Design review of a minibinder against bacterial ribosomal protein uL10

The target was large ribosomal subunit protein uL10, represented by this sequence: MKKEQKVESIRDIKEMLDSSEAIYFTDFTGLTVEEVNELRSEFYKSGLKYKVLKNTLTVRALKETDKYSSHFEKLDEMLNGPTGVVFAKENPVAPAKILKKFFDKIERPKLKIAIVENEAYDSKQLNTLASLPTKEEVIASILGSLDSPVSGIVGSINAVMRDLSSVIEEAAKKRAA

The starting design was a minibinder of 63 residues: QPHSTYPLSAYQNAAYMMLLDMKERNGRARRLYDRLMAALDDPERMDRILREAMALYDELYPQ

Backbone model:
């Protein structure tokens, strides 16, 4: 029973990692009960899962997940303390917008690292991530002048998301320089 | 407001988030949650209740 429960927990974490377009790792030290309730409510309203997981189980699930293998060493390094994890199945930038909203108001929680479309972003890049349009905003912009087949719309949305990820990386390099 | 402005440690926040997950499926967790909500102005009682919540979590989800 105990061994079976542990294996099931790792499987659950792996499923969340595999199905996510983005994952965000946060330091939630210093939040009050009321602030935790607010933060969880905001994530819930956006269809996001925010969970505190045992680091040992998360590390083991990451080892079993090919999707994040290129970032494993960074992720293992930052899983060195209590960490809240946001799983974004859709809307890979929605967690950044919520985290920025709270950080601007109370300076908590702090972003440790985010993996968005297989690129790693640190806390200094949070403002840039939060400025990106959501999938809904991109779709609304495209549909405002719709003349193309549905398959073309889907391809355009994916390309815009990839191009914006590249722009975030270049902007971060310029600010760091 | 008569609620706590007390910042929670990472341990306490983890215990609270785990308690929120457990309280819908476990009667002991629900009672701990109710006690916690009655103790928001008492950091020592909050800490004791959150330690009980973490212990309950480890009992329900052993390593």
């Amino acid at each position: 029973m105990k061994k079976e429960q542990k294996v099931e927990s790792i499987r659950d974490i792996k499923e969340m990692l595999d199905s996510s377009e983005a994952i965000y790792f946060t330091d939630f030290t210093g939040l009050t009960v009321e602030e935790v309730n607010e933060l969880r409510s905001e994530f819930y309203k956006s269809g996001l899962k925010y969970k505190v997981l045992k680091n040992t189980l998360t590390v083991r699930a990451l080892k079993e997940t090919d999707k994040y293998s290129s970032h494993f060493e960074k992720l293992d390094e930052m899983l060195n303390g209590p960490t809240g994890v946001v799983f974004a199945k859709e809307n890979p930038v929605a967690p950044a917008k919520i985290l920025k909203k709270f950080f601007d108001k109370i300076e908590r929680p702090k972003l440790k690292i985010a993996i968005v479309e297989n690129e790693a972003y640190d806390s200094k890049q949070l403002n840039t991530l939060a400025s990106l349009p959501t999938k809904e905003e991109v779709i609304a912009s495209i549909l405002g002048s719709l003349d193309s087949p549905v398959s073309g719309i889907v391809g355009s949305i994916n390309a815009v998301m990839r191009d914006l990820s590249s722009v975030i990386e270049e902007a971060a390099k310029k600010r760091a320089a | 407001q008569p609620h706590s402005t007390y910042p929670l440690s990472a341990y306490q926040n983890a215990a609270y988030m785990m308690l929120l997950d457990m309280k819908e499926r476990n009667g002991r967790a629900r009672r701990l949650y109710d006690r916690l909500m009655a103790a928001l102005d008492d950091p020592e009682r909050m800490d004791r209740i959150l330690r009980e919540a973490m212990a309950l979590y480890d009992e329900l989800y052993p390593q």

The site on the target combined a loop running from Phe28 to Thr32, a helix bearing Val33, Val36, Asn37 and Arg40, and a stretch from Tyr50 to Lys54, with loop residue Pro82 nearby. It offered exposed backbone groups, a nonpolar surface and several positive side chains. Every structure and effect described here was computed, and none rests on a binding measurement.

In the starting model, the binder's N-terminal loop and first helix made most of the interface. Binder Leu8 and Asn13 hydrogen bonded to the backbone of the target loop, Tyr16 lay against the target helix, and Met17 rested on target Val36, Tyr50 and Val52. Binder Asp21 formed salt bridges with target Arg40 and Lys51, and Asp58 paired with target Lys54. Each mutant was built on and compared with the template, meaning the best design up to that point.

Leu8Ile was predicted to be deleterious. Leu8, in the binder's N-terminal loop, had made backbone-to-backbone hydrogen bonds with target Gly30 and Leu31, and the mutant could not be placed on the target with confidence. Isoleucine has the same backbone groups but branches at the beta carbon, which may have crowded the close approach of the two chains. The template kept leucine.

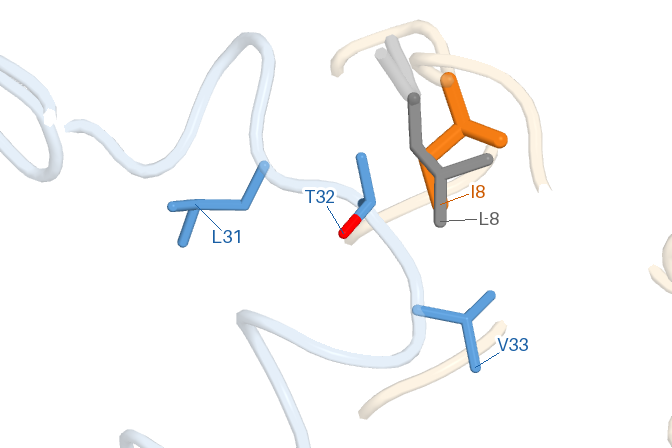
Leu8Ile is shown near target Leu31, Thr32 and Val33, with the old side chain in gray, the new one in orange and target residues in blue. In every panel, a dashed line is a polar contact in that particular model; the discussion ignores those that don't recur across predictions.

Tyr11His came out far ahead in the prediction. Tyrosine at this position in the first helix had no consistent contact with the target, whereas histidine packed against target Pro82. Aromatic rings often sit well against proline, and the smaller imidazole may have fitted where the phenol could not, although this modest contact hardly accounts for the whole gain. The mutant became the template.

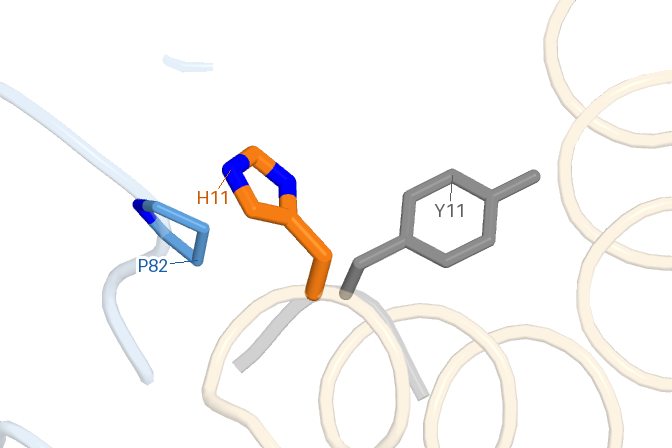
Position 11 of the binder is shown for Tyr11His, with target Pro82.

Asn13Gln with Glu44Ala was expected to reduce affinity sharply, and no reliable model of the complex emerged. Binder Asn13 had nestled against target Phe28 and Leu31 and hydrogen bonded to their backbone, while Glu44, in the third helix, had no steady contact. Glutamine keeps the amide but adds a methylene group, so it may have been too long for the space. That made position 13 the likelier cause, though the mutations were not separated. Neither was kept.

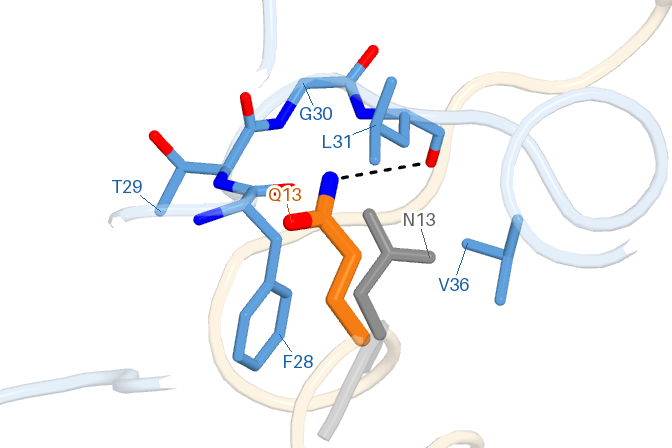
Asn13Gln is shown beside the target loop from Phe28 to Leu31 and target Val36.

The mutant carrying Ala10Phe and Tyr61Met was far inferior by the score. Binder Ala10 had sat against target Thr29 and Pro82, and Tyr61, near the C-terminus, had a backbone hydrogen bond with target Lys54. The mutant's binding mode was too uncertain to read. A phenyl ring may not have fitted where a methyl group sufficed, but removing the tyrosine could also have unsettled the binder's tail. The template was unchanged.

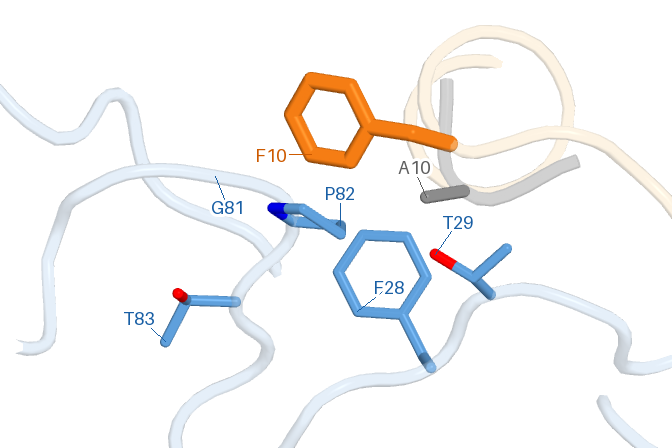
Ala10Phe is shown among target Phe28, Thr29, Gly81, Pro82 and Thr83.

Combining Ser4Asp with Ser9Ala left the design far behind in the prediction, with no trustworthy placement on the target. Both serines belonged to the binder's N-terminal loop, where Ser4 had leaned on target Val33 and Ser9 had only grazed target Thr29. Aspartate could have put a charge against nonpolar Val33 and near acidic Glu34. Alternatively, Ser9 may have capped the start of the first helix, which alanine cannot do through its side chain. Both serines stayed.

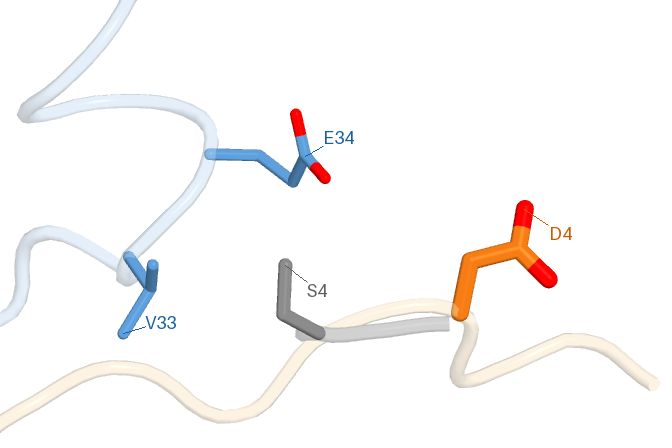
Ser4Asp is shown near target Val33 and Glu34, with the mutant laid onto the template's pose.

Ala14Arg together with Asp21Ser was predicted to be strongly deleterious. In the template's first helix, Ala14 had packed against target Phe28 and Asp21 had paired with target Arg40 and Lys51. The mutant gave no dependable complex, and either mutation could plausibly explain that. One put a long, positive side chain at a close nonpolar contact, and the other removed an acid that complemented the target's positive charge. Both were discarded.

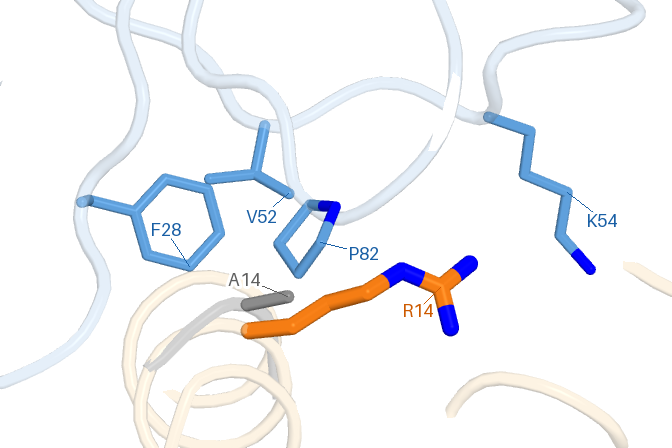
Ala14Arg is shown with target Phe28, Val52, Lys54 and Pro82.

For Pro7Thr with Asn13Tyr, the expectation was a large reduction in affinity. Binder Pro7 had rested on target Gly30, next to where Asn13 bonded to the backbone of the same loop, and the mutant's position on the target was left unresolved. Tyrosine, like glutamine before it, may have been too large for position 13. Losing proline could also have loosened the binder loop that presented Leu8. The pair was not carried forward.

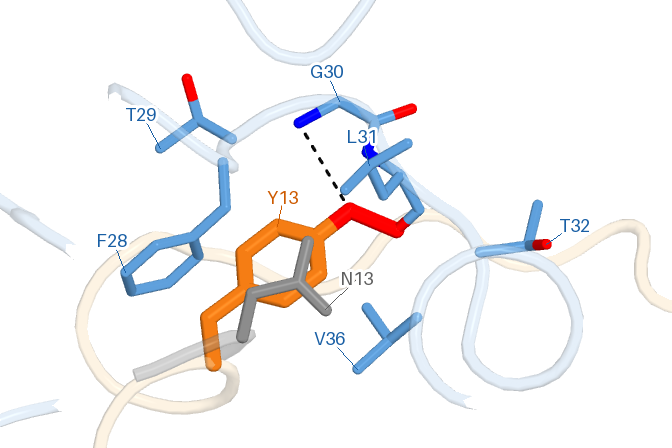
Asn13Tyr is shown against target residues Phe28 to Thr32 and Val36.

Asn13Val with Leu20Glu was superior by the score. Valine gave up the asparagine's hydrogen bonds and instead packed against target Phe28 and Val36. Farther along the first helix, Glu20 formed a salt bridge with target Arg40, which leucine had merely lain against. Binder Leu8 also gained packing on target Leu31 and Thr32, and Met17 on Arg40. The result suggested that compactness mattered more than hydrogen bonding at position 13, but the gain could not be assigned to either mutation alone. Both entered the template.

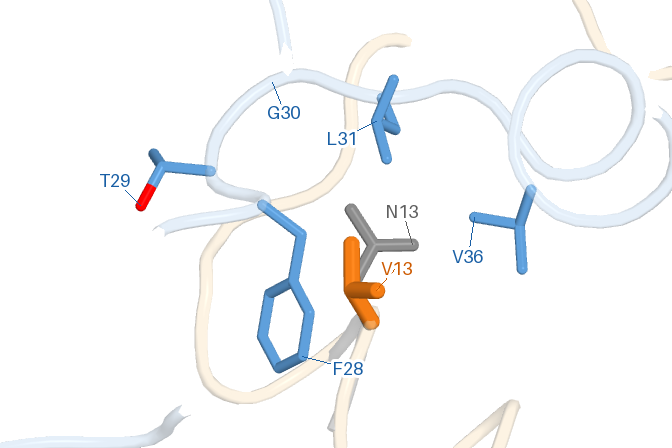
Asn13Val is shown with target Phe28, Val36 and the loop residues Thr29 to Leu31.

Ala38Arg with Pro43Tyr was predicted to be beneficial. These positions, in the binder's second and third helices, made no steady contact with the target before or after mutation. Elsewhere, binder Met17 gained a backbone hydrogen bond to target Arg40, and Ala10 lost its packing on target Thr29. Those small shifts did not clearly explain the improvement, which may have come through the binder's own fold. This mutant became the template.

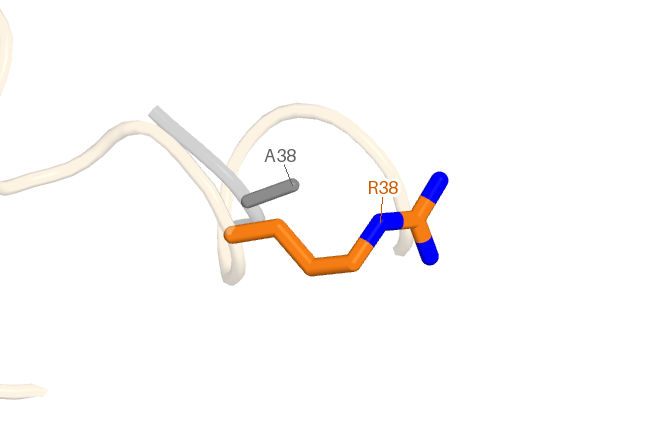
Ala38Arg is shown on the binder, with no target residue close enough to be drawn.

Tyr16Met fell far behind in the prediction. From the first helix, Tyr16 had covered target Val33, Val36 and Asn37 and hydrogen bonded to Asn37. Methionine still reached the valines but lost Asn37 altogether. Its neighbor Met17 also lost contact with target Val36 and Arg40, and new packing by binder Leu8 on Val33 and Glu20 on Arg40 did not make up the difference. Tyrosine appeared to supply both a broad nonpolar face and a well-placed polar tip, and it was retained.

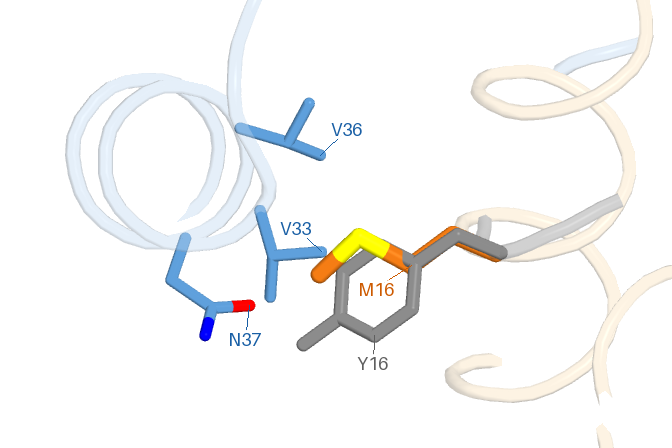
Tyr16Met is shown facing target Val33, Val36 and Asn37.

Tyr16Trp was expected to reduce affinity greatly. Where tyrosine had fitted against target Val33, Val36 and Asn37, tryptophan produced no convincing bound structure. Its ring system is wider and carries its hydrogen bond donor in a different place, so aromatic character alone did not seem to be enough. Tyrosine again stayed in the template.

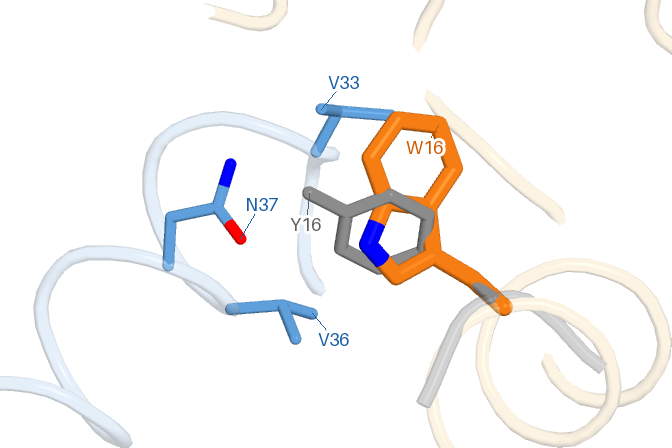
Tyr16Trp is shown alongside target Val33, Val36 and Asn37.

Tyr6Leu with Glu20Asp was predicted to be about neutral. In the binder's N-terminal loop, leucine brushed target Leu31 and Thr32 as lightly as tyrosine had. Aspartate kept the salt bridge to target Arg40 despite its shorter reach, perhaps because arginine is flexible enough to adjust. Binder Ser4 lost its packing on target Val33, and Val13 on Val36, with little net effect. The template stood.

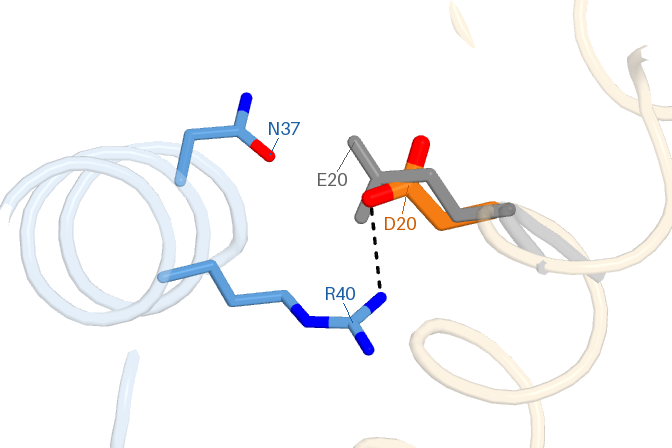
Glu20Asp is shown with target Asn37 and Arg40.

Glu20Leu with Leu50Phe came out roughly level in the prediction. The restored leucine traded the salt bridge for packing against target Arg40, while Phe50, in the third helix, just reached target Val33, which Leu50 had not steadily touched. Binder Val13 lost its contact with target Val36, and Met17 its contacts with Arg40. Unless phenylalanine masked a loss, the salt bridge at position 20 was dispensable, perhaps because arginine's aliphatic stem also makes a reasonable partner for leucine. Neither mutation was adopted.

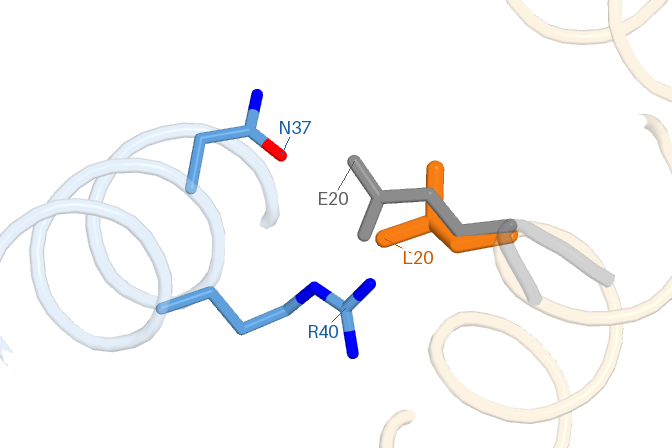
Glu20Leu is shown next to target Asn37 and Arg40.

Thr5Glu combined with Glu20Arg was much inferior by the score, and the complex could not be modelled with confidence. Binder Thr5, in the N-terminal loop, had only skimmed target Thr32, whereas Glu20 had paired with target Arg40. Arginine at position 20 would face a like charge, so repulsion was a reasonable inference, consistent with the tolerance of both acids and leucine there. A contribution from Thr5Glu could not be excluded. Both mutations were dropped.

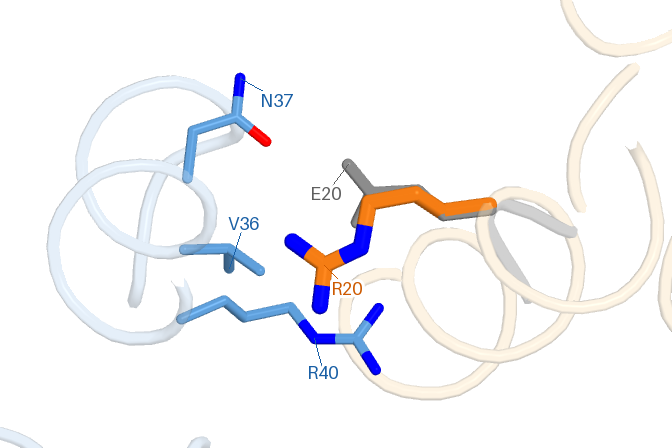
Glu20Arg is shown near target Val36, Asn37 and Arg40, with the mutant superimposed on the template's pose.

Leu8Met with Gln63Gly was expected to leave affinity about the same. Met8 preserved the backbone hydrogen bonds with target Gly30 and Leu31, and its packing moved from Leu31 and Thr32 to Thr32 and Val33. Like leucine and unlike isoleucine, methionine has no beta branch, which may be why it was accommodated. At the binder's C-terminus, Gln63 had a backbone hydrogen bond with target Lys6 and packed on Lys54, while glycine came only into faint contact with these and Thr56. Binder Val13 also lost its contact with target Val36. The template was left as it was.

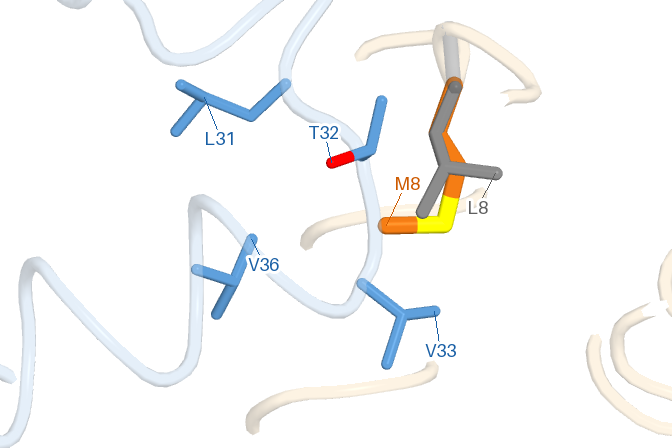
Leu8Met is shown with target Leu31, Thr32, Val33 and Val36.

Tyr16Ile with Pro62Lys was predicted to be highly deleterious. Isoleucine touched only target Val33, giving up Val36 and Asn37, and binder Met17 again lost Val36 and Arg40. In the binder's tail, Pro62 had packed on target Lys2 and Gln5, but lysine found no steady partner. Binder Leu8 and Glu20 gained some packing, and Tyr57 a hydrogen bond to the backbone of target Lys54, without rescuing the design. The other mutants at position 16 suggested that losing tyrosine was sufficient explanation, though lysine may have added to the cost. Neither mutation was kept.

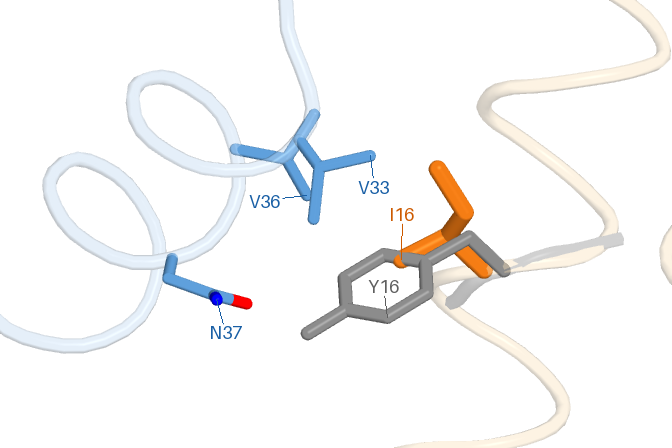
Tyr16Ile is shown opposite target Val33, Val36 and Asn37.

Gln63Ile was essentially neutral in the prediction. Isoleucine lost the backbone hydrogen bond with target Lys6, kept the packing on Lys54 and added packing on Thr56. Together with the glycine mutant, this suggested that the binder's terminal residue had little influence. Glutamine remained.

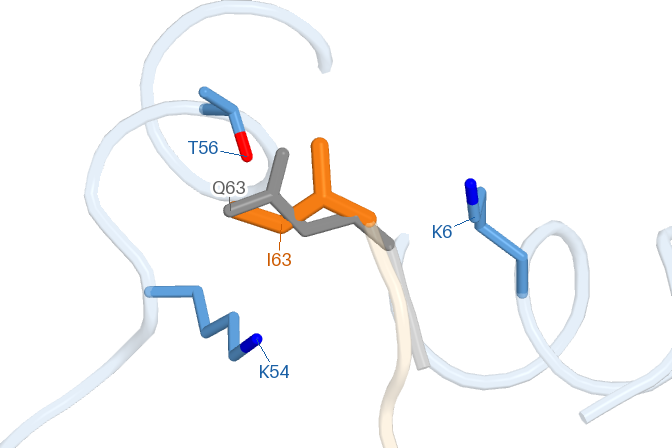
Gln63Ile is shown with target Lys6, Lys54 and Thr56.

The best design carried Tyr11His, Asn13Val, Leu20Glu, Ala38Arg and Pro43Tyr. It came out far ahead of the starting design in the prediction, with a confidently modelled interface, and had this sequence: QPHSTYPLSAHQVAAYMMLEDMKERNGRARRLYDRLMRALDDYERMDRILREAMALYDELYPQ

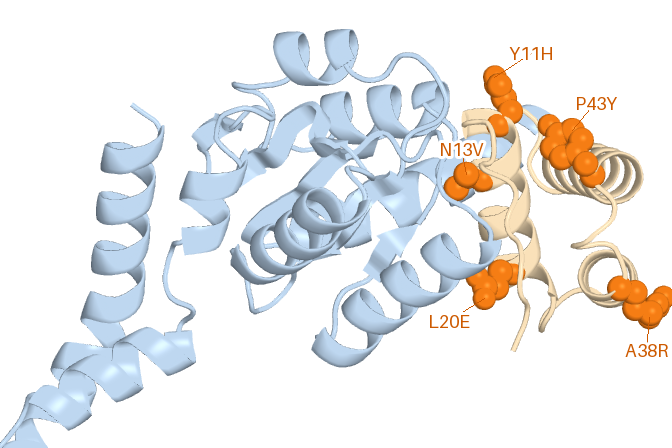
The final complex is shown with the target in pale blue, the binder in pale orange and the side chains that differ from the start as orange spheres.

Overall, the predictions favored a binder whose first helix fitted closely across the target's nonpolar surface while the preceding loop paired with the backbone of target Gly30 and Leu31. The clearest preferences came from single mutations: tyrosine at binder position 16, covering target Val33 and Val36 and bonding to Asn37; histidine over tyrosine at 11, against target Pro82; and leucine over isoleucine at 8, where methionine also seemed acceptable. Binder Met17 spanned the center of the modelled site, and Asp58 paired with target Lys54, but neither was varied.

With less certainty, because the mutations came in pairs, the predictions favored small residues at binder positions 10 and 14 and a compact one such as valine at 13, all facing target Phe28. They also favored an acid at 21 toward target Arg40 and Lys51, and either an acid or leucine at 20. Arg38 and Tyr43 were favored together for reasons the interface did not reveal, while positions 6 and 63 appeared permissive. The changes to avoid, on these predictions, were replacing Tyr16, beta branching at position 8, added bulk against the target's Phe28 loop, and positive charge opposite target Arg40.